The target is Immunity protein 21 from Streptosporangiales.

Target sequence (possibly one domain of the protein): MSVERGSGGRMKWIETAGGPFVLVNLDDVPLWRGCEGDYQQACEVDEITGLVSFGDPERQRIALVFGDEPLSTAYLTEHQAFVQWLYADSEEELIEMVDSQISLAVWECGPSVEIRGAAILFDAAIPGMELASDDFLEIRLRAGSYRVRTADIEPGGREAARVHQLVLNE

Starting minibinder: RERRARRKLFKALRRFRRVFRKLEEAIRNGDSERKQKRYIRYLEYLKDRIERLIEEIEREERRRR

Predicted complex (target, then binder):
């Protein structure tokens, strides 16, 4: 096999086994039981986004769930946003479209969640203790309360993305 | 109510079909038992959800008779 003829995708993309993604503060990740416990309540989130409680009964932790269609997902640091691939001919065209159109997006407001610095997004089915380095997207934000807002960006052609953006509550 | 439940049922059935095919590929490719278990667990969830949606639709049909 010859050496590749061009670079592949430049961003890290993750997928699920069919169910939802979950965003969990890094220090809470060992408590996420995945398919051994917490997965069913994540699957019960009927909305595009939602919250679930997990961990010890006396000290419940909160996870943000991205429900609905399981889409290939990457993180855009410049926008503090996850991009989910609806359709596009290439990663480059998808990201260029998102960059140019995100300011015009029509947002659906979702819940607020506390981010304590580092958090990771991964397939809700995976127990936190079993995560490998390629199973998750890591984000790093100023600690605080963030609202999530979601938009489908489909300017009428060859690209579409679902975007979940984290916005600091002031 | 009944139209919303039928739409949810169609969505769950479509997802079941798609994930079932992914499990078949995982078995064929010899993917790990843990990876296969994740597909199986989601399929089990979808089966239970499909059953609940069918029951909801049947209750609504009885109510309208």
């Amino acid at each position: 096999m010859s050496v590749e003829r061009g670079s592949g995708g430049r961003m890290k993309w993750i997928e699920t086994a069919g169910g939802p993604f979950v965003l969990v503060n890094l220090d809470d990740v060992p408590l996420w039981r995945g398919c051994e416990g917490d997965y069913q309540q994540a699957c019960e989130v009927d909305e595009i986004t939602g919250l679930v409680s997990f961990g010890d009964p006396e000290r419940q932790r909160i996870a943000l769930v991205f429900g609905d269609e399981p889409l290939s997902t990457a993180y855009l640091t410049e926008h503090q946003a996850f991009v989910q691939w609806l359709y596009a001919d290439s990663e480059e065209e998808l990201i260029e479209m998102v960059d140019s159109q995100i300011s015009l997006a029509v947002w659906e407001c979702g819940p607020s969640v506390e981010i304590r610095g580092a958090a990771i997004l991964f397939d809700a089915a995976i127990p936190g203790m079993e995560l490998a380095s390629d199973d998750f997207l890591e984000i790093r934000l100023r600690a605080g309360s963030y609202r999530v807002r979601t938009a489908d960006i489909e300017p009428g052609g060859r690209e579409a993305a679902r975007v979940h953006q984290l916005v600091l509550n002031e | 109510r009944e139209r919303r439940a039928r739409r949810k049922l169609f969505k769950a059935l479509r997802r079941f079909r798609r994930v079932f095919r992914k499990l078949e590929e995982a078995i064929r490719n010899g993917d790990s038992e843990r990876k296969q278990k994740r597909y199986i667990r989601y399929l089990e969830y979808l089966k239970d959800r499909i059953e609940r949606l069918i029951e909801e639709i049947e209750r609504e049909e009885r109510r309208r008779r």

All structures and binding effects below are model predictions, and experiments might show something different.

## Round 1

The binder mutations p.Lys22Asn + p.Tyr39Trp + p.Tyr42Ser were disfavored by the calculation. In the parent, the best design so far, second-helix Tyr42 packed against target Gly18, Gly19, Tyr39 and Cys43. The binder's own Tyr39 touched target Ala17, while Lys22 had no steady partner. The variant could not be placed reliably, leaving the cause unresolved.

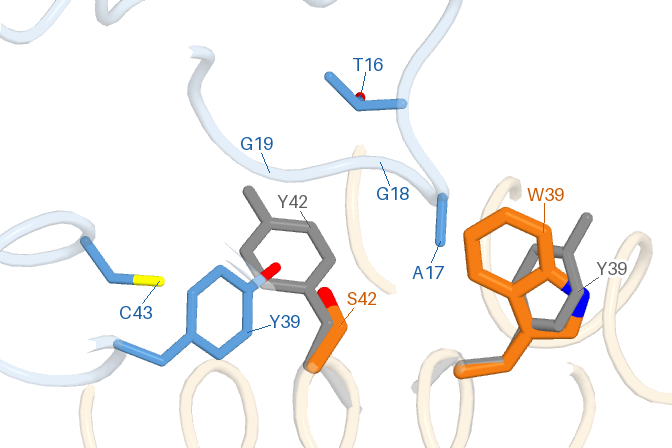
p.Tyr42Ser and p.Tyr39Trp overlaid on the parent's pose near target Ala17, Gly18, Tyr39 and Cys43, with old side chains gray, new ones orange and target residues blue. Only one of the repeated predictions is pictured each time, with dashes for its possible hydrogen bonds; a bond that most other predictions lack is treated as absent in the text.

## Round 2

p.Lys8Leu + p.Arg52Gln gave a poorer predicted binder. First-helix Lys8 and second-helix Arg52 had formed salt bridges with target Asp46 and Glu44, respectively. No dependable pose emerged, but losing both charges may have been costly in this parent.

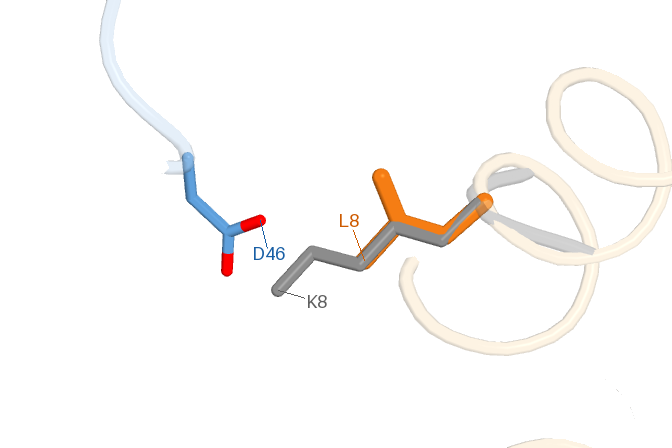
p.Lys8Leu overlaid on the parent's pose beside target Asp46.

## Round 3

Predicted affinity decreased with p.Arg14Phe + p.Lys37Ala. Binder Arg14 had paired with target Glu69, and Lys37 with target Glu36. Neither replacement could form a salt bridge to these acidic loop residues, a plausible explanation, although the variant's placement was uncertain.

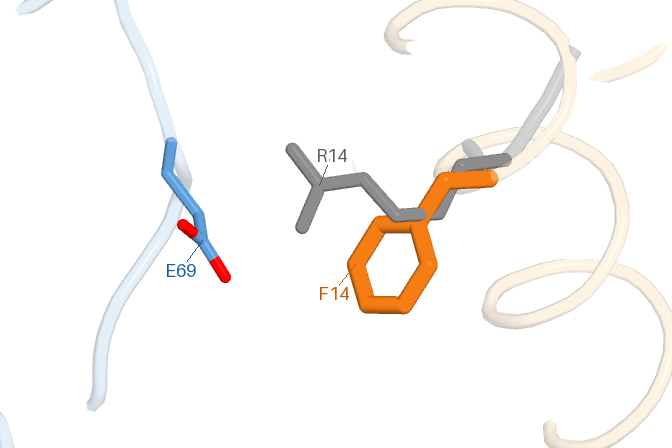
p.Arg14Phe beside target Glu69.

## Round 4

p.Lys11Tyr + p.Arg49Met was predicted to weaken binding greatly. The mutations removed the charges that paired binder Lys11 with target Asp68 and binder Arg49 with target Asp46. With no trustworthy pose, their effects could not be separated, and the starting design remained the parent.

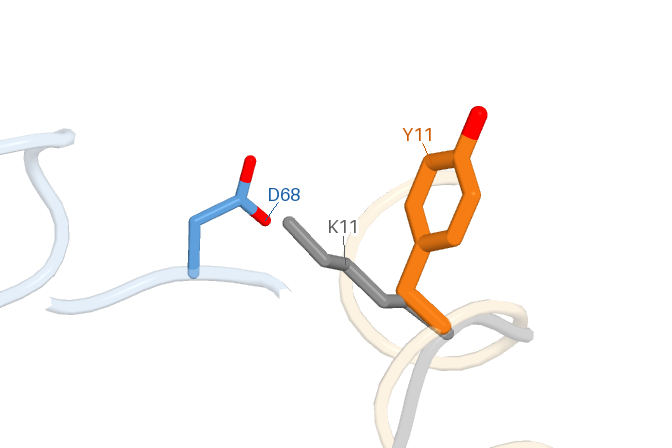
p.Lys11Tyr overlaid on the parent's pose beside target Asp68.

## Round 5

p.Arg38Leu + p.Tyr42Val + p.Arg52Gln produced a much better predicted binder, which became the parent. On the second helix, Arg38 had lain against target Ala125 and Ile126; Leu38 met Ala17 and Ile126, nonpolar partners suited to leucine. Val42 kept only target Tyr39 from the tyrosine's broader contacts, and Gln52 grazed target Gln40 instead of pairing with Glu44.

The binder also shifted, bringing its Arg7 and Lys11 into salt bridges with target Asp46. A smaller, still hydrophobic residue at 42 may have allowed this reseating, but no mutation was tested alone.

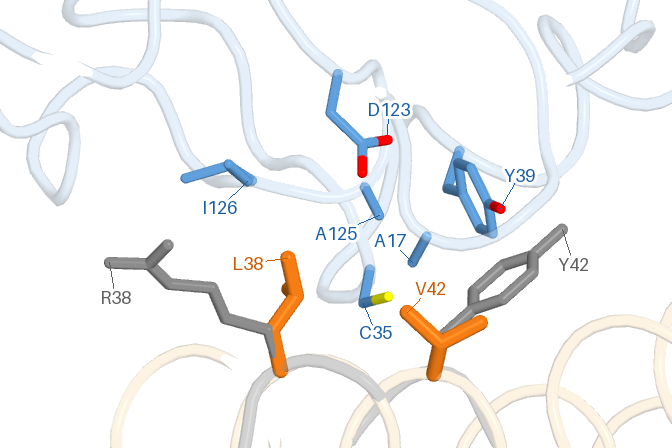
p.Tyr42Val and p.Arg38Leu near target Ala17, Tyr39, Ala125 and Ile126, with the old binder overlaid on the new pose.

## Round 6

The calculation strongly disfavored p.Val19Tyr + p.Arg34Phe + p.Arg41Phe. Binder Arg34 had bonded to the target's Glu130 backbone and Asp135 side chain, while Arg41 bridged target Glu36 and Glu130. Phenylalanine could supply none of these bonds. Tyrosine may also have been too bulky where Val19 skimmed target Ala17 and Gly18, though the model found no convincing pose.

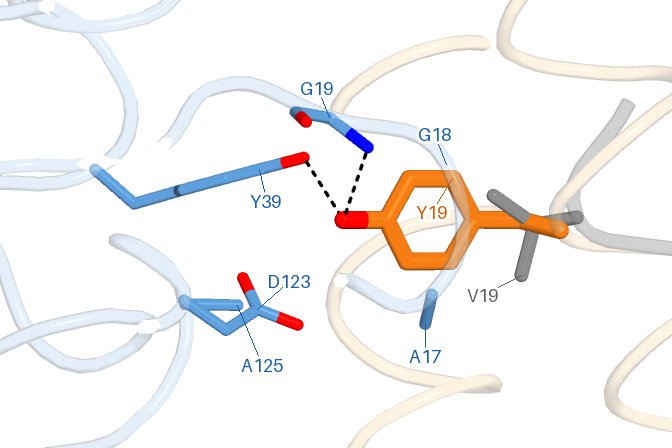
p.Val19Tyr near target Ala17, Gly18 and Gly19.

## Round 7

p.Lys8Leu + p.Tyr45Phe was predicted to strengthen binding, and both mutations were kept. Binder Leu8 packed against target Glu44 where lysine had formed a salt bridge, and binder Arg4 took over that pairing. Phe45 retained the tyrosine's contacts with target Cys35, Tyr39 and Gln40, suggesting that the hydroxyl was dispensable. Leu8 had been part of a disfavored pair in round 2, so its value may depend on the pose or accompanying mutations.

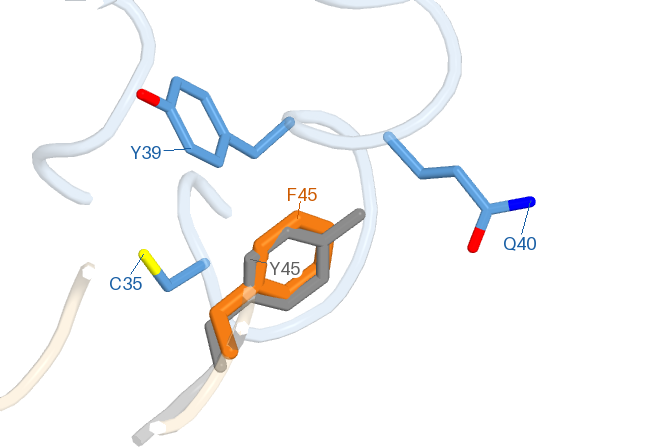
p.Tyr45Phe against target Cys35, Tyr39 and Gln40.

## Round 8

Predicted affinity decreased sharply with p.Arg15Ile + p.Val19Pro + p.Tyr39His. Binder Arg15 had rested on target Gly18, Gly19 and Cys43, whereas isoleucine found no steady partner. Pro19 only brushed the target's glycine-rich loop, and His39 preserved the contact with target Ala17. Binder residues 4, 7 and 8 lost their interactions, perhaps because proline, which lacks a backbone hydrogen-bond donor, disturbed the first helix.

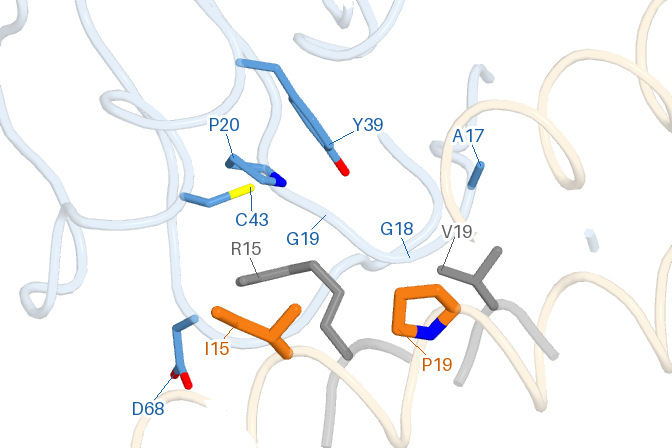
p.Arg15Ile and p.Val19Pro near target Ala17, Gly18, Gly19 and Cys43.

## Round 9

p.Lys11Tyr + p.Lys22Trp made a far poorer predicted binder. Lys11 had bonded to the target's Cys43 and Val45 backbone and to Asp46, but tyrosine made no lasting contact. Trp22 still packed on target Ala17 and Gly18 but gave up the salt bridge to Glu15. The pose moved, and binder residues 4, 7 and 8 again lost contacts, suggesting that the rings fitted poorly along the first helix.

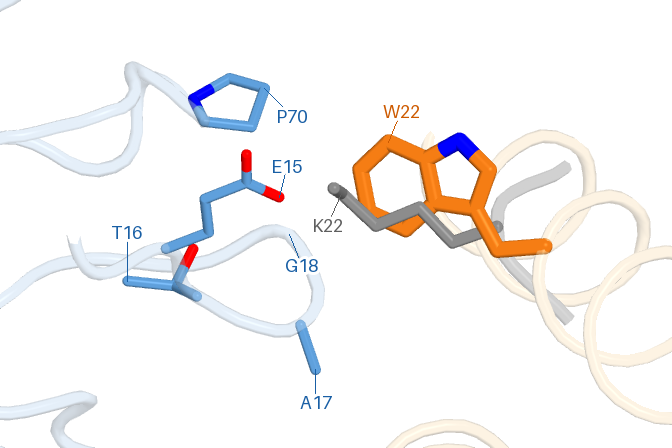
p.Lys22Trp near target Glu15, Ala17 and Gly18.

## Round 10

p.Arg34Glu + p.Phe45Leu was heavily disfavored by the calculation. Binder Glu34 lost the arginine's bonds to target Glu130 and Asp135, and its negative charge was probably repelled there. Leu45 still touched target Cys35 and Tyr39 but no longer reached Gln40. Either change could have contributed.

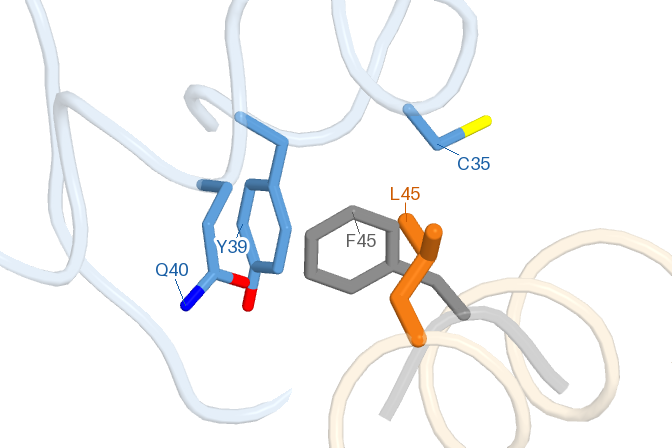
p.Phe45Leu beside target Cys35, Tyr39 and Gln40.

## Round 11

Predicted affinity increased with p.Lys11Leu + p.Leu46Phe + p.Arg49Phe, and this variant became the parent. Binder Leu46 had lacked a steady partner, whereas Phe46 reached target Tyr39 and Cys43. Phe49 lay against target Gln40 and Glu44, replacing a salt bridge to the latter. Leu11 surrendered the lysine's polar bonds and scarcely met target Cys43 and Val45, while binder Arg4 picked up Asp46. Broader aromatic packing along the target helix seemed the likeliest source of the gain.

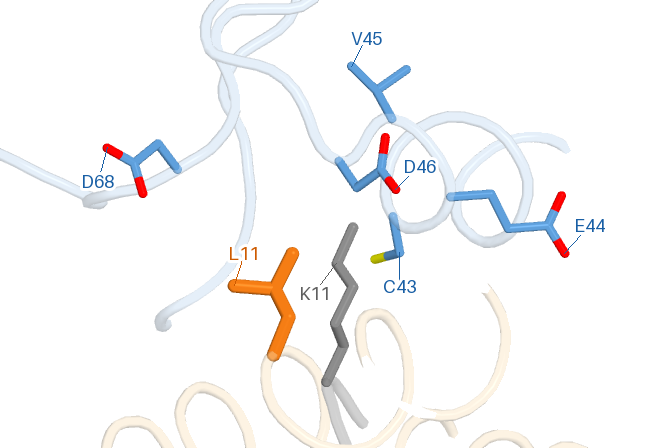
p.Lys11Leu near target Cys43, Val45 and Asp46.

## Round 12

p.Arg1Asp + p.Leu11Lys + p.Arg41Ala was predicted to weaken binding severely. Binder Arg1, at the chain's tip, had no regular partner, and Leu11 made only marginal contact. Arg41, however, had paired with target Glu36 and Glu130. Removing it was the most plausible cause, although no reliable pose was available to support this.

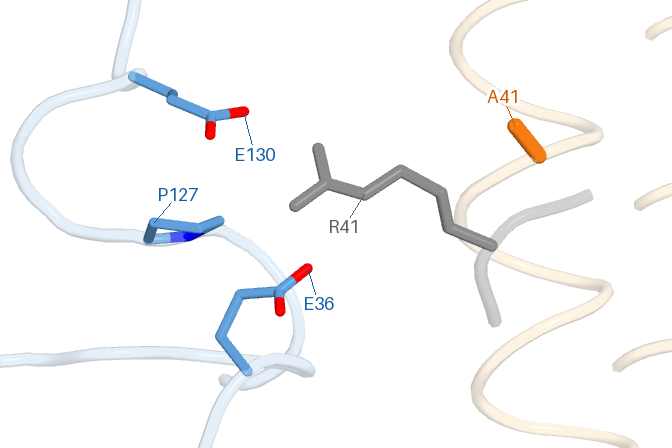
p.Arg41Ala overlaid on the parent's pose near target Glu36, Pro127 and Glu130.

## Round 13

p.Val19Ala + p.Glu51Val left predicted affinity essentially unchanged and was not kept. Binder Ala19 touched target Ala17 more lightly than valine had, and position 51 engaged the target in neither form. Position 19 thus appeared to tolerate a smaller side chain.

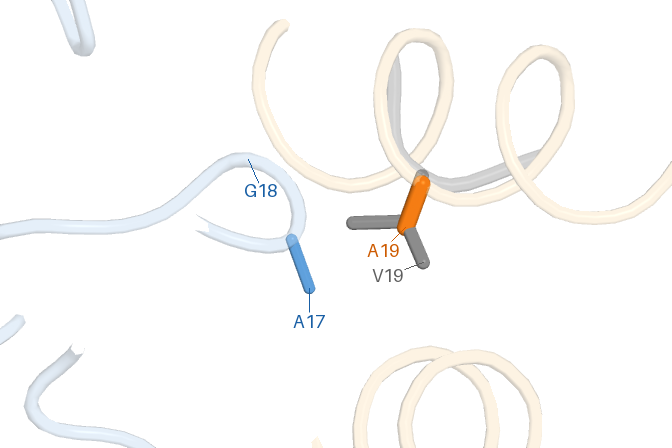
p.Val19Ala beside target Ala17 and Gly18.

## Round 14

The calculation was indifferent to p.Leu11Lys + p.Val19Ala + p.Arg59Glu, so the parent stayed. Binder Lys11 regained bonds to the target's Val45 backbone and Asp46, while Leu8 lost its packing on Asp46, possibly an even trade. Ala19 again grazed target Ala17, and position 59 remained without a partner.

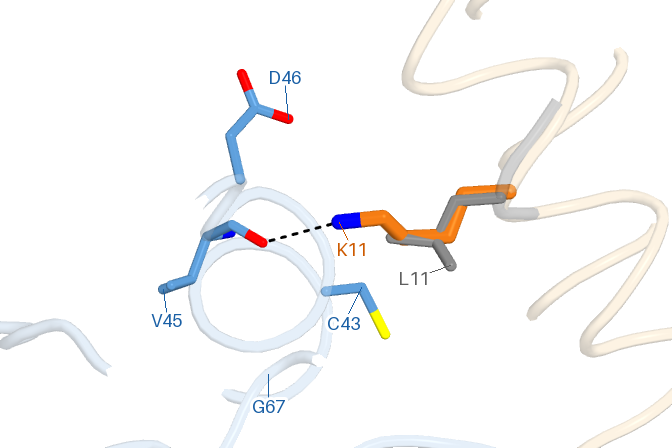
p.Leu11Lys near target Cys43, Val45 and Asp46.

## Round 15

p.Leu11Lys + p.Arg21Gly gave a comparable predicted binder and was not carried forward. Binder Lys11 hydrogen-bonded to the target's Val45 backbone, Leu8 again left Asp46, and neither residue at 21 held a target contact. Lysine and leucine seemed interchangeable at 11, pointing to the phenylalanines for the gain in round 11 and to the other mutations for the loss in round 12.

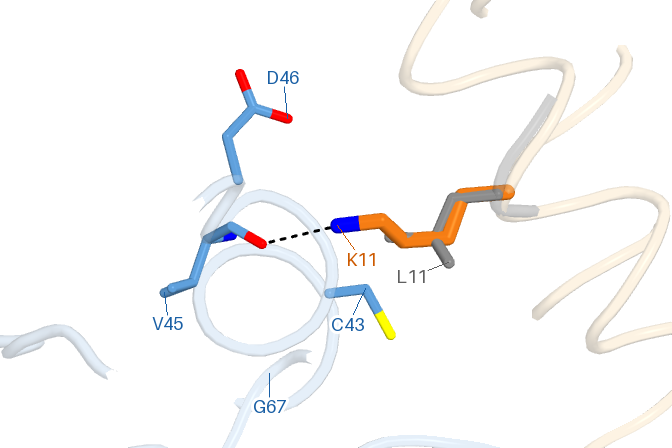
p.Leu11Lys with target Cys43, Val45, Asp46 and Gly67.

## Round 16

Predicted affinity decreased steeply with p.Arg15Phe + p.Arg34Met + p.Phe49Tyr. Binder Arg15 had lain across target Gly18 to Pro20 while hydrogen-bonding to the Cys43 backbone, and Arg34 had held target Glu130 and Asp135. Their replacements could not make those polar bonds, and Tyr49 added a hydroxyl to the ring that had packed on target Gln40 and Glu44. The pose was too uncertain to apportion the loss.

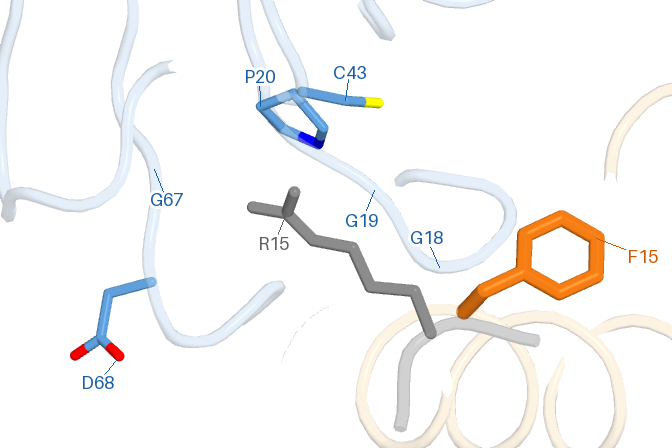
p.Arg15Phe overlaid on the parent's pose near target Gly18, Gly19, Pro20 and Cys43.

## What the predictions favored

The best design came from round 11. It was a far better predicted binder than the start, with a confidently modelled interface, and carried p.Lys8Leu + p.Lys11Leu + p.Arg38Leu + p.Tyr42Val + p.Tyr45Phe + p.Leu46Phe + p.Arg49Phe + p.Arg52Gln.

Final sequence: RERRARRLLFLALRRFRRVFRKLEEAIRNGDSERKQKLYIRVLEFFKDFIEQLIEEIEREERRRR

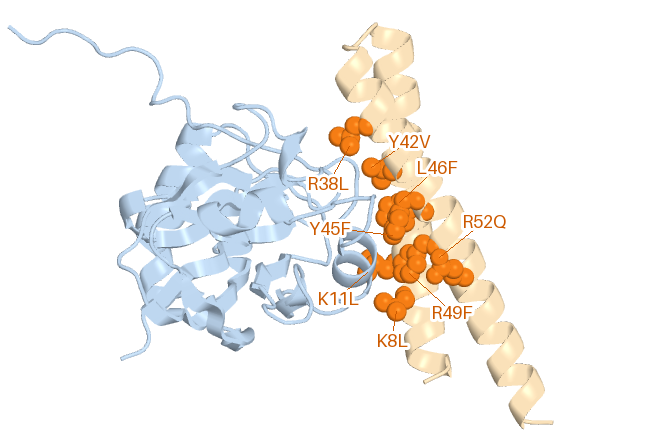
The final complex, with the target pale blue, the binder pale orange and side chains that differ from the start as orange spheres.

The predictions favored a hydrophobic center with positive charges around it. On the binder's second helix, phenylalanines at 45, 46 and 49 covered the target helix bearing Tyr39, Gln40, Cys43 and Glu44. Compact Val42 met target Ala17 and Tyr39, and Leu38 met target Ile126.

Around this center, binder Arg4 and Arg7 paired with target Asp46, Arg14 and Arg18 with Glu69, Lys22 with Glu15, Arg34 with Asp135, and Arg41 with Glu36 and Glu130. Binder Arg15 combined packing on the glycine-rich loop with a backbone hydrogen bond. Position 19 suited valine or alanine, and position 11 leucine or lysine.

The calculations argued against replacing binder Arg15, Lys22, Arg34 or Arg41, and against tyrosine at 11 or tyrosine or proline at 19. Because every variant combined mutations, these preferences remained inferences, best supported where several rounds agreed.